A phenylalanine on one of the target's helices sat in the middle of this binding site, surrounded by other hydrophobic side chains and with acidic residues close by. The target was an HhH-GPD domain-containing protein, possibly a single domain of it, and the binder was a nanobody.

Target sequence: MLHWFSVDHNDFTKMAAKYGPKLRSALLALPGVGEETADSLLVYVFDQPAFIADKYARNLFSFLGYRRIDTYAKLKRRIKLPANFDDRDAQEFHGLIDEFGKQCKTREQFQKSFLASFSLKNSD

Starting nanobody: QVQLQESGGGTVQPGGSLKLSCSAAPETFRSLFNSGWFRQAPGQEREFVAGIILIFEFTYYADSVKGRFTISRDNAMNAVYLQMNSVKAEDTAVYYCAAGPFFGSSDGGPAYLYWGQGTQVTVSS

Modelled complex:
């Protein structure tokens, strides 16, 4: 498994082309690579847009009214990045969520934030 | 139900500027998560131009318009705008405003549920 990166380490673009739509599955097959790590590799190493449904994202969306999103997989299935999101957009969106989550860890803090007045129709 | 209405279309010279607006009624954009602009030239498929995740004011663009076009919204979320700068002949199209929930149900509903009627932009000398 470590040789997977050693063999193709100089051209991540070629590795992405080699696996195509199977790249995420290939990453998940590596020992020690869970869903969050796989999606982070897609975004930051392989220049592929992906939604990273990490703890900050789960907290934010829970505060916004999403229910039954308490695991990575549950939120990941609910969130569809627009098809036109590129990798840079995905990195910036992940960073935005991370920055908000550092400042807003409780429901009380959320209620004081600029987001408290928004509703997400059909959040369930 | 949301109805979207575009305005600001017209004729502009190459290299010029034009600003499109989109309003929502009877509701504002507050109940929507995602909005964007699409365009369609005669004989072509409709293509994405620019999008905005409204509550974050997070913007994203088609490669063909990056650096030339800017999507924005007003603070009250009554309108979404497309500022078109350095326009080219290839930007000639009917421009459509679209909006909807950014995050659909588990059954994969579309990101854009509501569409305007379109406004013509013509780039000509």
């Amino acid at each position: 498994m470590l040789h997977w990166f050693s063999v193709d380490h100089n051209d991540f673009t070629k590795m992405a082309a080699k696996y195509g739509p199977k790249l995420r599955s290939a990453l998940l097959a590596l020992p020690g690579v869970g869903e969050e790590t796989a999606d982070s590799l897609l975004v930051y190493v392989f220049d592929q847009p992906a939604f990273i449904a990490d703890k900050y994202a789960r907290n934010l969306f829970s505060f916004l009214g999403y229910r039954r999103i308490d695991t990575y997989a549950k939120l990941k299935r609910r969130i569809k990045l627009p098809a036109n999101f590129d990798d840079r957009d995905a990195q910036e969106f992940h960073g935005l969520i991370d920055e908000f989550g550092k400042q807003c860890k409780t429901r009380e803090q959320f209620q004081k934030s600029f987001l408290a007045s928004f509703s997400l129709k059909n959040s369930d | 139900q949301v109805q979207l209405q575009e305005s600001g279309g017209g004729t502009v010279q190459p290299g010029g500027s034009l600003k499109l607006s989109c309003s929502a009624a009877p509701e504002t954009f507050r109940s929507l998560f995602n909005s964007g602009w699409f365009r369609q030239a005669p004989g072509q498929e409709r293509e994405f131009v620019a999008g905005i995740i409204l509550i974050f004011e997070f913007t994203y663009y088609a490669d063909s318009v990056k650096g030339r076009f800017t999507i924005s919204r007003d603070n009250a979320m009554n309108a979404v705008y497309l500022q078109m700068n350095s326009v080219k002949a290839e930007d000639t199209a009917v421009y459509y405003c679209a909006a909807g929930p950014f995050f659909g149900s588990s059954d994969g509903g579309p990101a854009y549920l509501y569409w305007g009627q379109g406004t013509q932009v013509t780039v000509s000398s």

All structures and outcomes here came from computational prediction, and real binding may differ. Residues are numbered sequentially along each chain, without an antibody numbering scheme.

The central phenylalanine was the target's F93. At the start, the binder's CDR2 loop covered it with I53, F56 and F58, flanked by I55 and Y60, while CDR3 touched the target's I79 through F103. Each step made substitutions in the template, meaning the best design up to that point.

In step 1, the binder carrying F58W+G104E was predicted to underperform the template by a wide margin. The binder's F58 had rested against the target's F85, D89, E92 and F93, while G104 in CDR3 had no consistent partner. The variant could not be placed reliably on the target. Tryptophan may have been too bulky, but the effects of the two substitutions could not be separated.

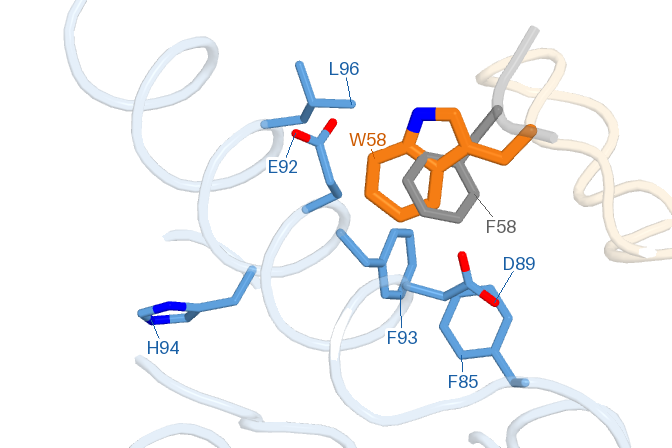
F58W, with the old side chain in gray, the new one in orange and target residues, including F85, D89, E92 and F93, in blue. Each close-up shows one of several predicted models, with close polar atoms joined by dashes; some don't hold up in repeat predictions, and the text doesn't count them.

In step 2, the Y60F+G104L variant was expected to bind less avidly than the template. The binder's Y60 had lain against the target's P82 and F85. Phenylalanine kept the ring but removed its hydroxyl, and leucine replaced a flexible glycine in CDR3. No dependable binding arrangement emerged, and either change could have been responsible.

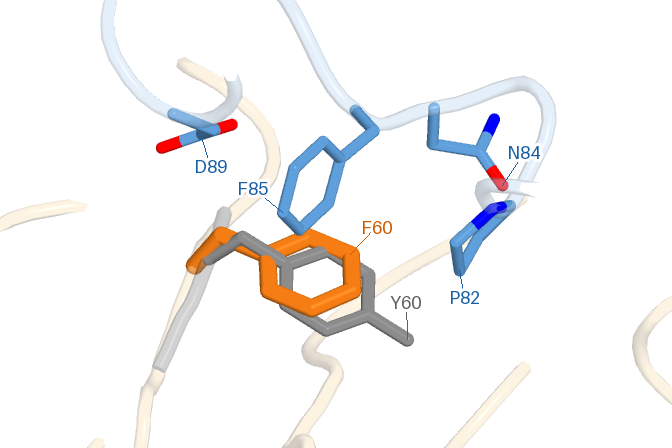
Y60F beside the target's P82, N84, F85 and D89.

Step 3 examined I55E+F102Y, and the result was a large loss in predicted binding. The binder's I55 had nestled among the target's L64, L115 and F118, whereas F102 in CDR3 had no regular contact. The variant's position was uncertain. A charge in that oily patch would plausibly be costly, although F102Y may have contributed.

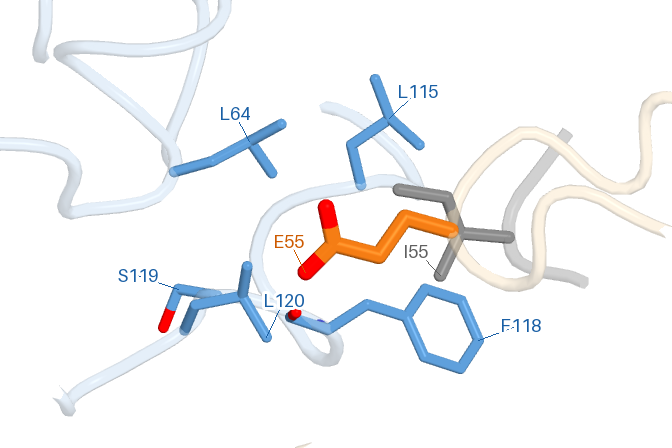
I55E with the target's L64, L115 and F118.

In step 4, the binder with I55W alone fell short of the template in predicted binding, and again its placement was unreliable. Tryptophan is hydrophobic but much larger than isoleucine, so the patch around the target's L64, L115 and F118 probably demanded a suitable shape as well.

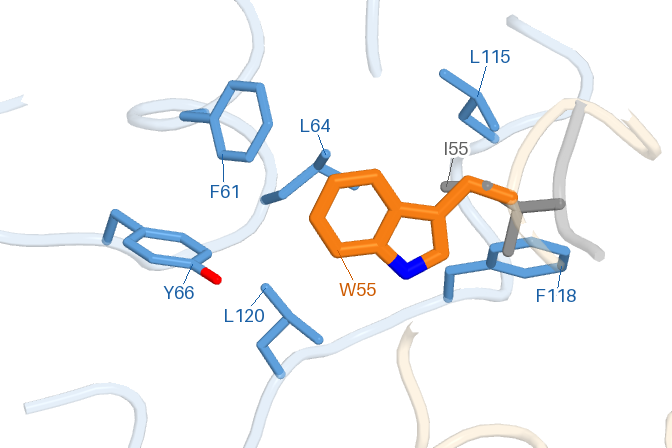
I55W among the target's F61, L64, Y66, L115 and F118.

In step 5, the F102K variant was predicted to bind less tightly than the template. The binder's F102 had no stable partner to lose, and the variant yielded no trustworthy model of the complex, so the contacts left this result unexplained.

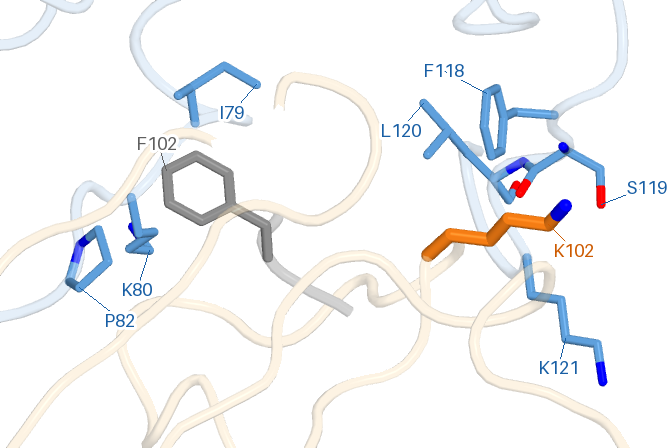
F102K, with the variant laid onto the earlier design's pose, near the target's I79, K80, P82 and F118.

Step 6 tested Y60W, which brought a large gain in predicted binding. Tryptophan kept tyrosine's contacts with the target's P82 and F85, reached D89 and formed a hydrogen bond to the backbone of A83. The binder also shifted on the target. A broader ring with an NH donor seemed well suited to a loop offering both nonpolar surface and exposed backbone. This variant became the template.

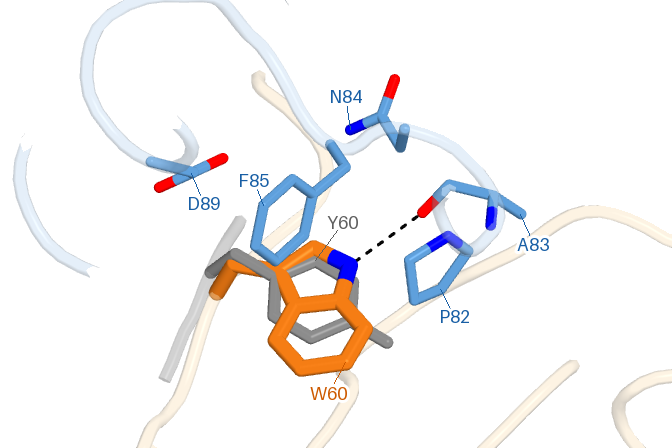
Y60W with the target's P82, A83, N84, F85 and D89.

In step 7, the binder carrying G104D roughly matched the template in predicted binding. Glycine had only grazed the target's R78 and K80, and aspartate formed no lasting contact despite their opposite charge. Elsewhere, the binder's I55 lost touch with the target's L115. The substitution was not kept.

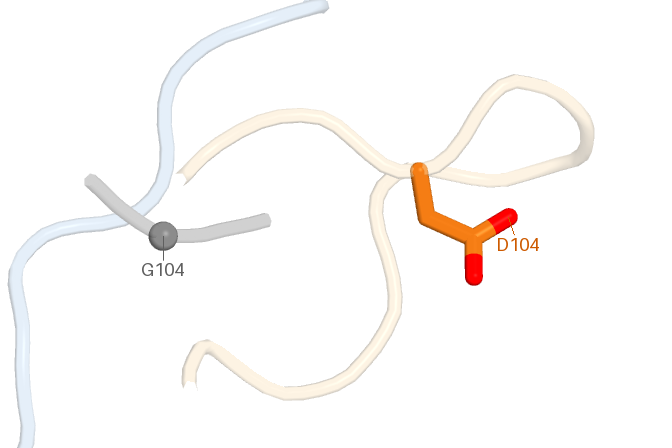
G104D, with the old binder laid onto the new pose and no target residue close enough to be drawn.

In step 8, the S105I variant was expected to bind more weakly than the template. This CDR3 serine had brushed the target's R78 and K80, while isoleucine found no steady partner, although the binder's F103 gained contact with the target's K80. A branched hydrophobe may have suited this charged edge poorly, but the contacts offered little explanation.

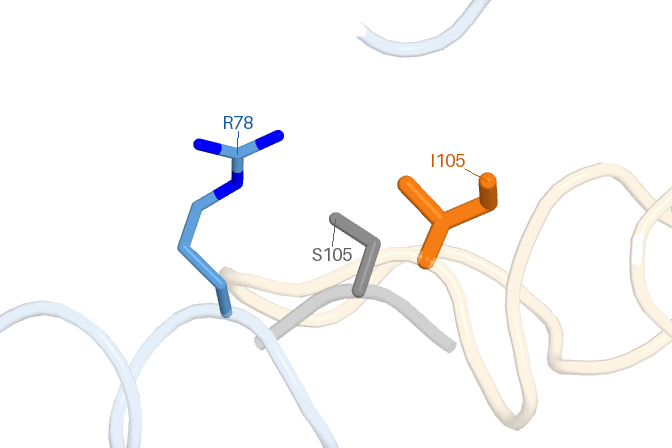
S105I near the target's R78.

Step 9 examined F58K, and the result was a predicted gain over the template. Phenylalanine had contacted the target's F85, D89, E92 and F93. Lysine gave up the aromatic partners, lay along D89, E92 and L96, and formed salt bridges with both acids. Its amine probably supplied the charge complement that the ring had lacked.

Other contacts moved too. The binder's R30, F33 and F56 gained the target's S117, F93 and I97, respectively, while the binder's F56, M77 and F103 lost the target's L115, F118 and I79. F58K joined Y60W in the template.

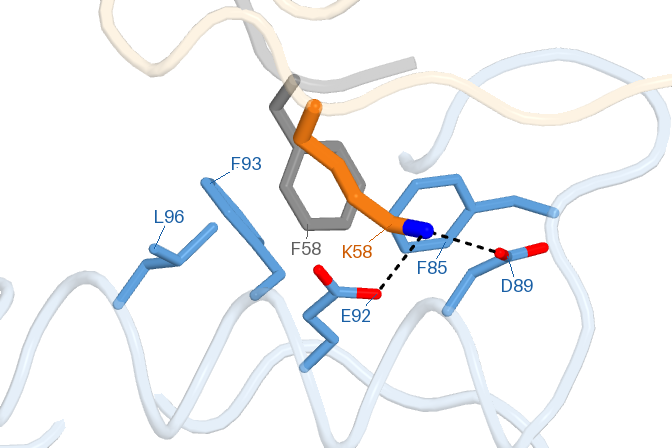
F58K with the target's F85, D89, E92, F93 and L96.

In step 10, the binder carrying I55N was predicted to underperform the template. Asparagine still touched the target's L115 and F118, as isoleucine had, but presented a polar amide to them. The binder's F102 gained the target's F93, while its R30 and F56 lost the target's S117 and F100. Together with the glutamate and tryptophan variants, this suggested that position 55 needed a medium-sized hydrophobe.

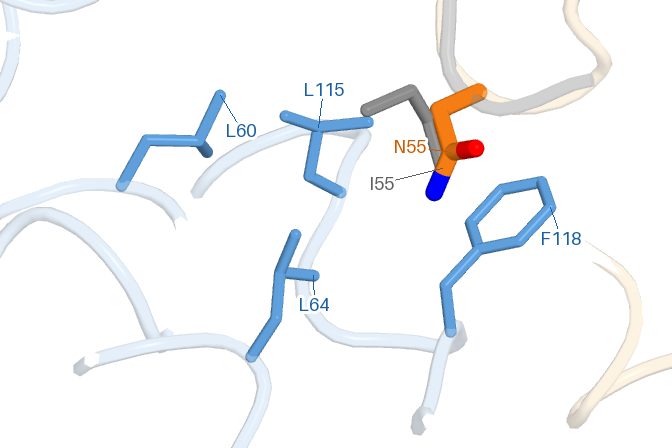
I55N beside the target's L60, L64, L115 and F118.

In step 11, the P101D+G104D variant was predicted to bind more avidly than the template. In CDR3, proline had made no consistent contact, and D101 just reached the target's Y66. Glycine had skimmed the target's R78, and D104 lightly touched R77 and R78. The binder's K58 also picked up the target's F85.

Added negative charge near the arginines, or a loop reshaped by losing proline, may have helped. G104D alone had been neutral, but on an earlier template, so neither substitution could take sole credit. Both were carried forward.

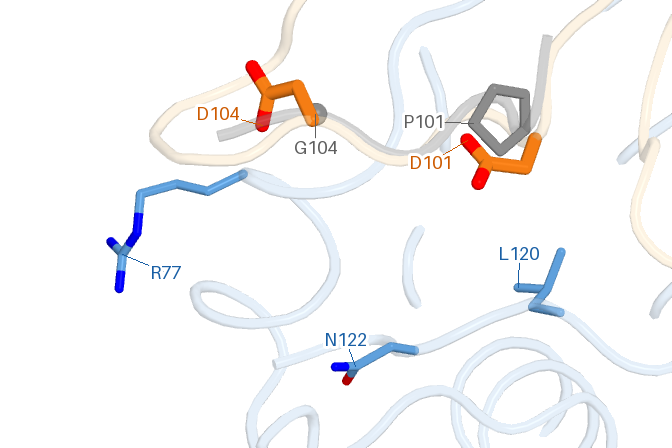
P101D+G104D with the target's R77, L120 and N122.

Step 12 tested F103E, which gave a gain in predicted binding. The binder's F103 had leaned on the target's Y66, R78 and S123, with a backbone hydrogen bond to Y66. Glutamate lost that bond and the S123 contact, but stayed against Y66 and R78 and formed a salt bridge with the arginine, the likeliest source of the gain. The binder's F33 traded the target's F61 for F118, and its F48 and A111 gained the target's A83 and K80. F103E entered the template.

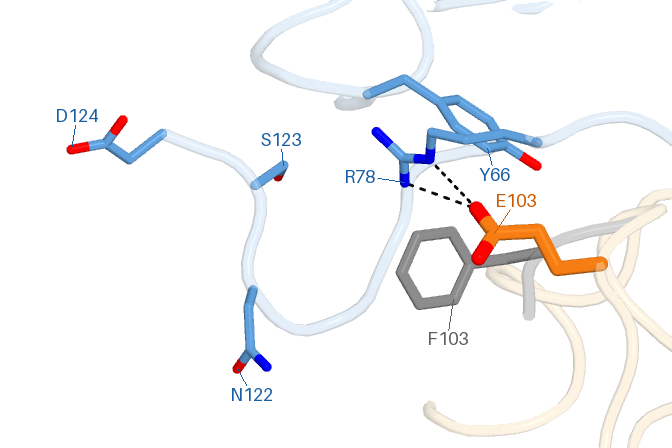
F103E with the target's Y66, R78 and S123.

In step 13, the binder with T28S+F102I was on a par with the template in predicted binding. Neither residue at position 28, in CDR1, held a contact. The binder's F102 by then sat against the target's F61, I79, P82 and F93, with a backbone-to-backbone hydrogen bond to K80, and isoleucine kept all but P82. The binder's E27 and S31 engaged the target's K121, while its F33 left the target's L64, Y66 and F118. These changes may have offset one another, and the template stayed as it was.

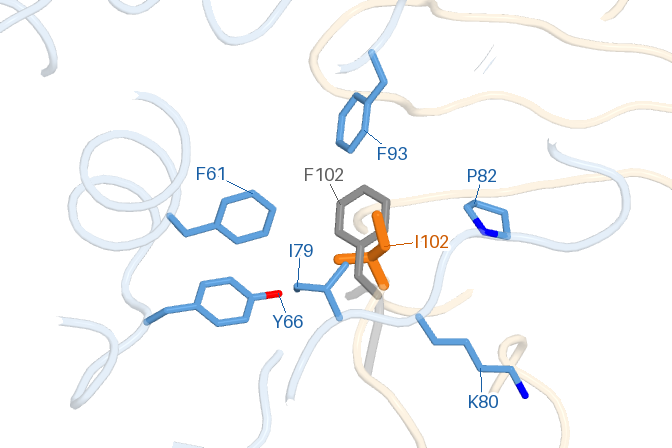
F102I among the target's F61, I79, K80, P82 and F93.

In step 14, the E103V variant was expected to bind less avidly than the template. Valine lost glutamate's contacts with the target's Y66 and R78, including the salt bridge. The binder's F33 also moved from the target's L64, Y66 and F118 to F61 and F93. Glutamate had now bettered both a large and a small hydrophobe, suggesting that its charge mattered.

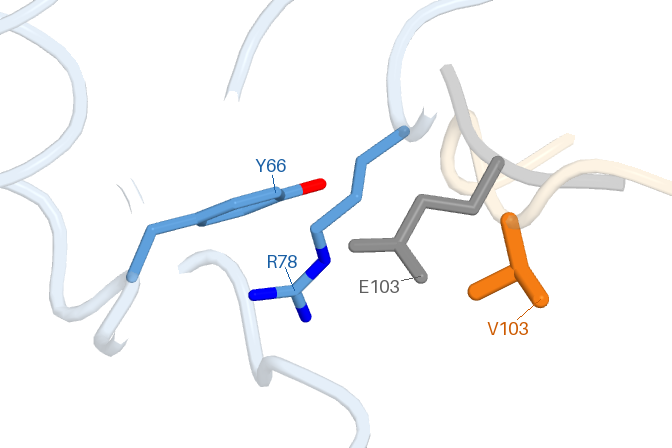
E103V beside the target's Y66 and R78.

Step 15 examined R30N, and the result was a predicted loss relative to the template. Asparagine preserved this CDR1 position's backbone hydrogen bond with the target's S119 and added contact with F118. The binder's E27 gained a salt bridge to the target's K121, and F33 moved as in step 14. These contacts did not clearly account for the loss.

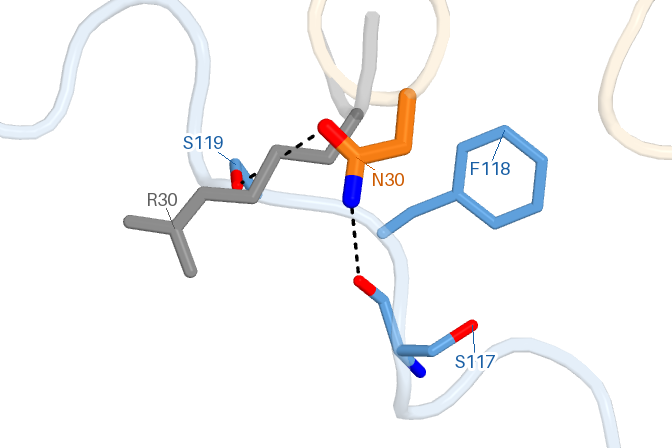
R30N with the target's S117, F118 and S119.

The best design overall came from step 12 and carried F58K+Y60W+P101D+F103E+G104D. It was predicted to bind far better than the starting nanobody, and its interface was modelled with confidence.

Final sequence: QVQLQESGGGTVQPGGSLKLSCSAAPETFRSLFNSGWFRQAPGQEREFVAGIILIFEKTWYADSVKGRFTISRDNAMNAVYLQMNSVKAEDTAVYYCAAGDFEDSSDGGPAYLYWGQGTQVTVSS

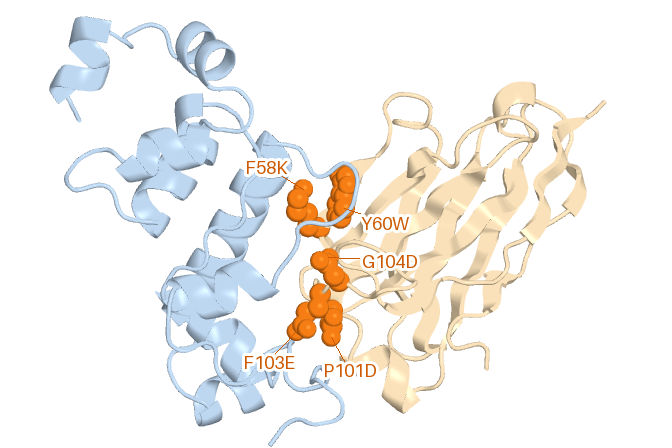
The final complex, with the target in pale blue, the binder in pale orange and the side chains that differ from the start as orange spheres.

For this target, the predictions favored a hydrophobic center with matched charges on its flanks. The binder's I53, F56 and F102 covered the target's F93 and its neighbors, with isoleucine apparently tolerable at 102. The binder's F33 and I55 covered the region around the target's F118. Binder position 60 did best with tryptophan, which could both lie on the target's P82 and F85 and hydrogen-bond to the nearby backbone. Binder position 58 favored lysine facing the target's D89 and E92, and position 103 favored glutamate facing the target's R78, with aspartates at 101 and 104 helpful as a pair.

On the binder, the predictions argued against polar or oversized side chains at 55, hydrophobes at 103, lysine at 102, isoleucine at 105 and asparagine in place of R30.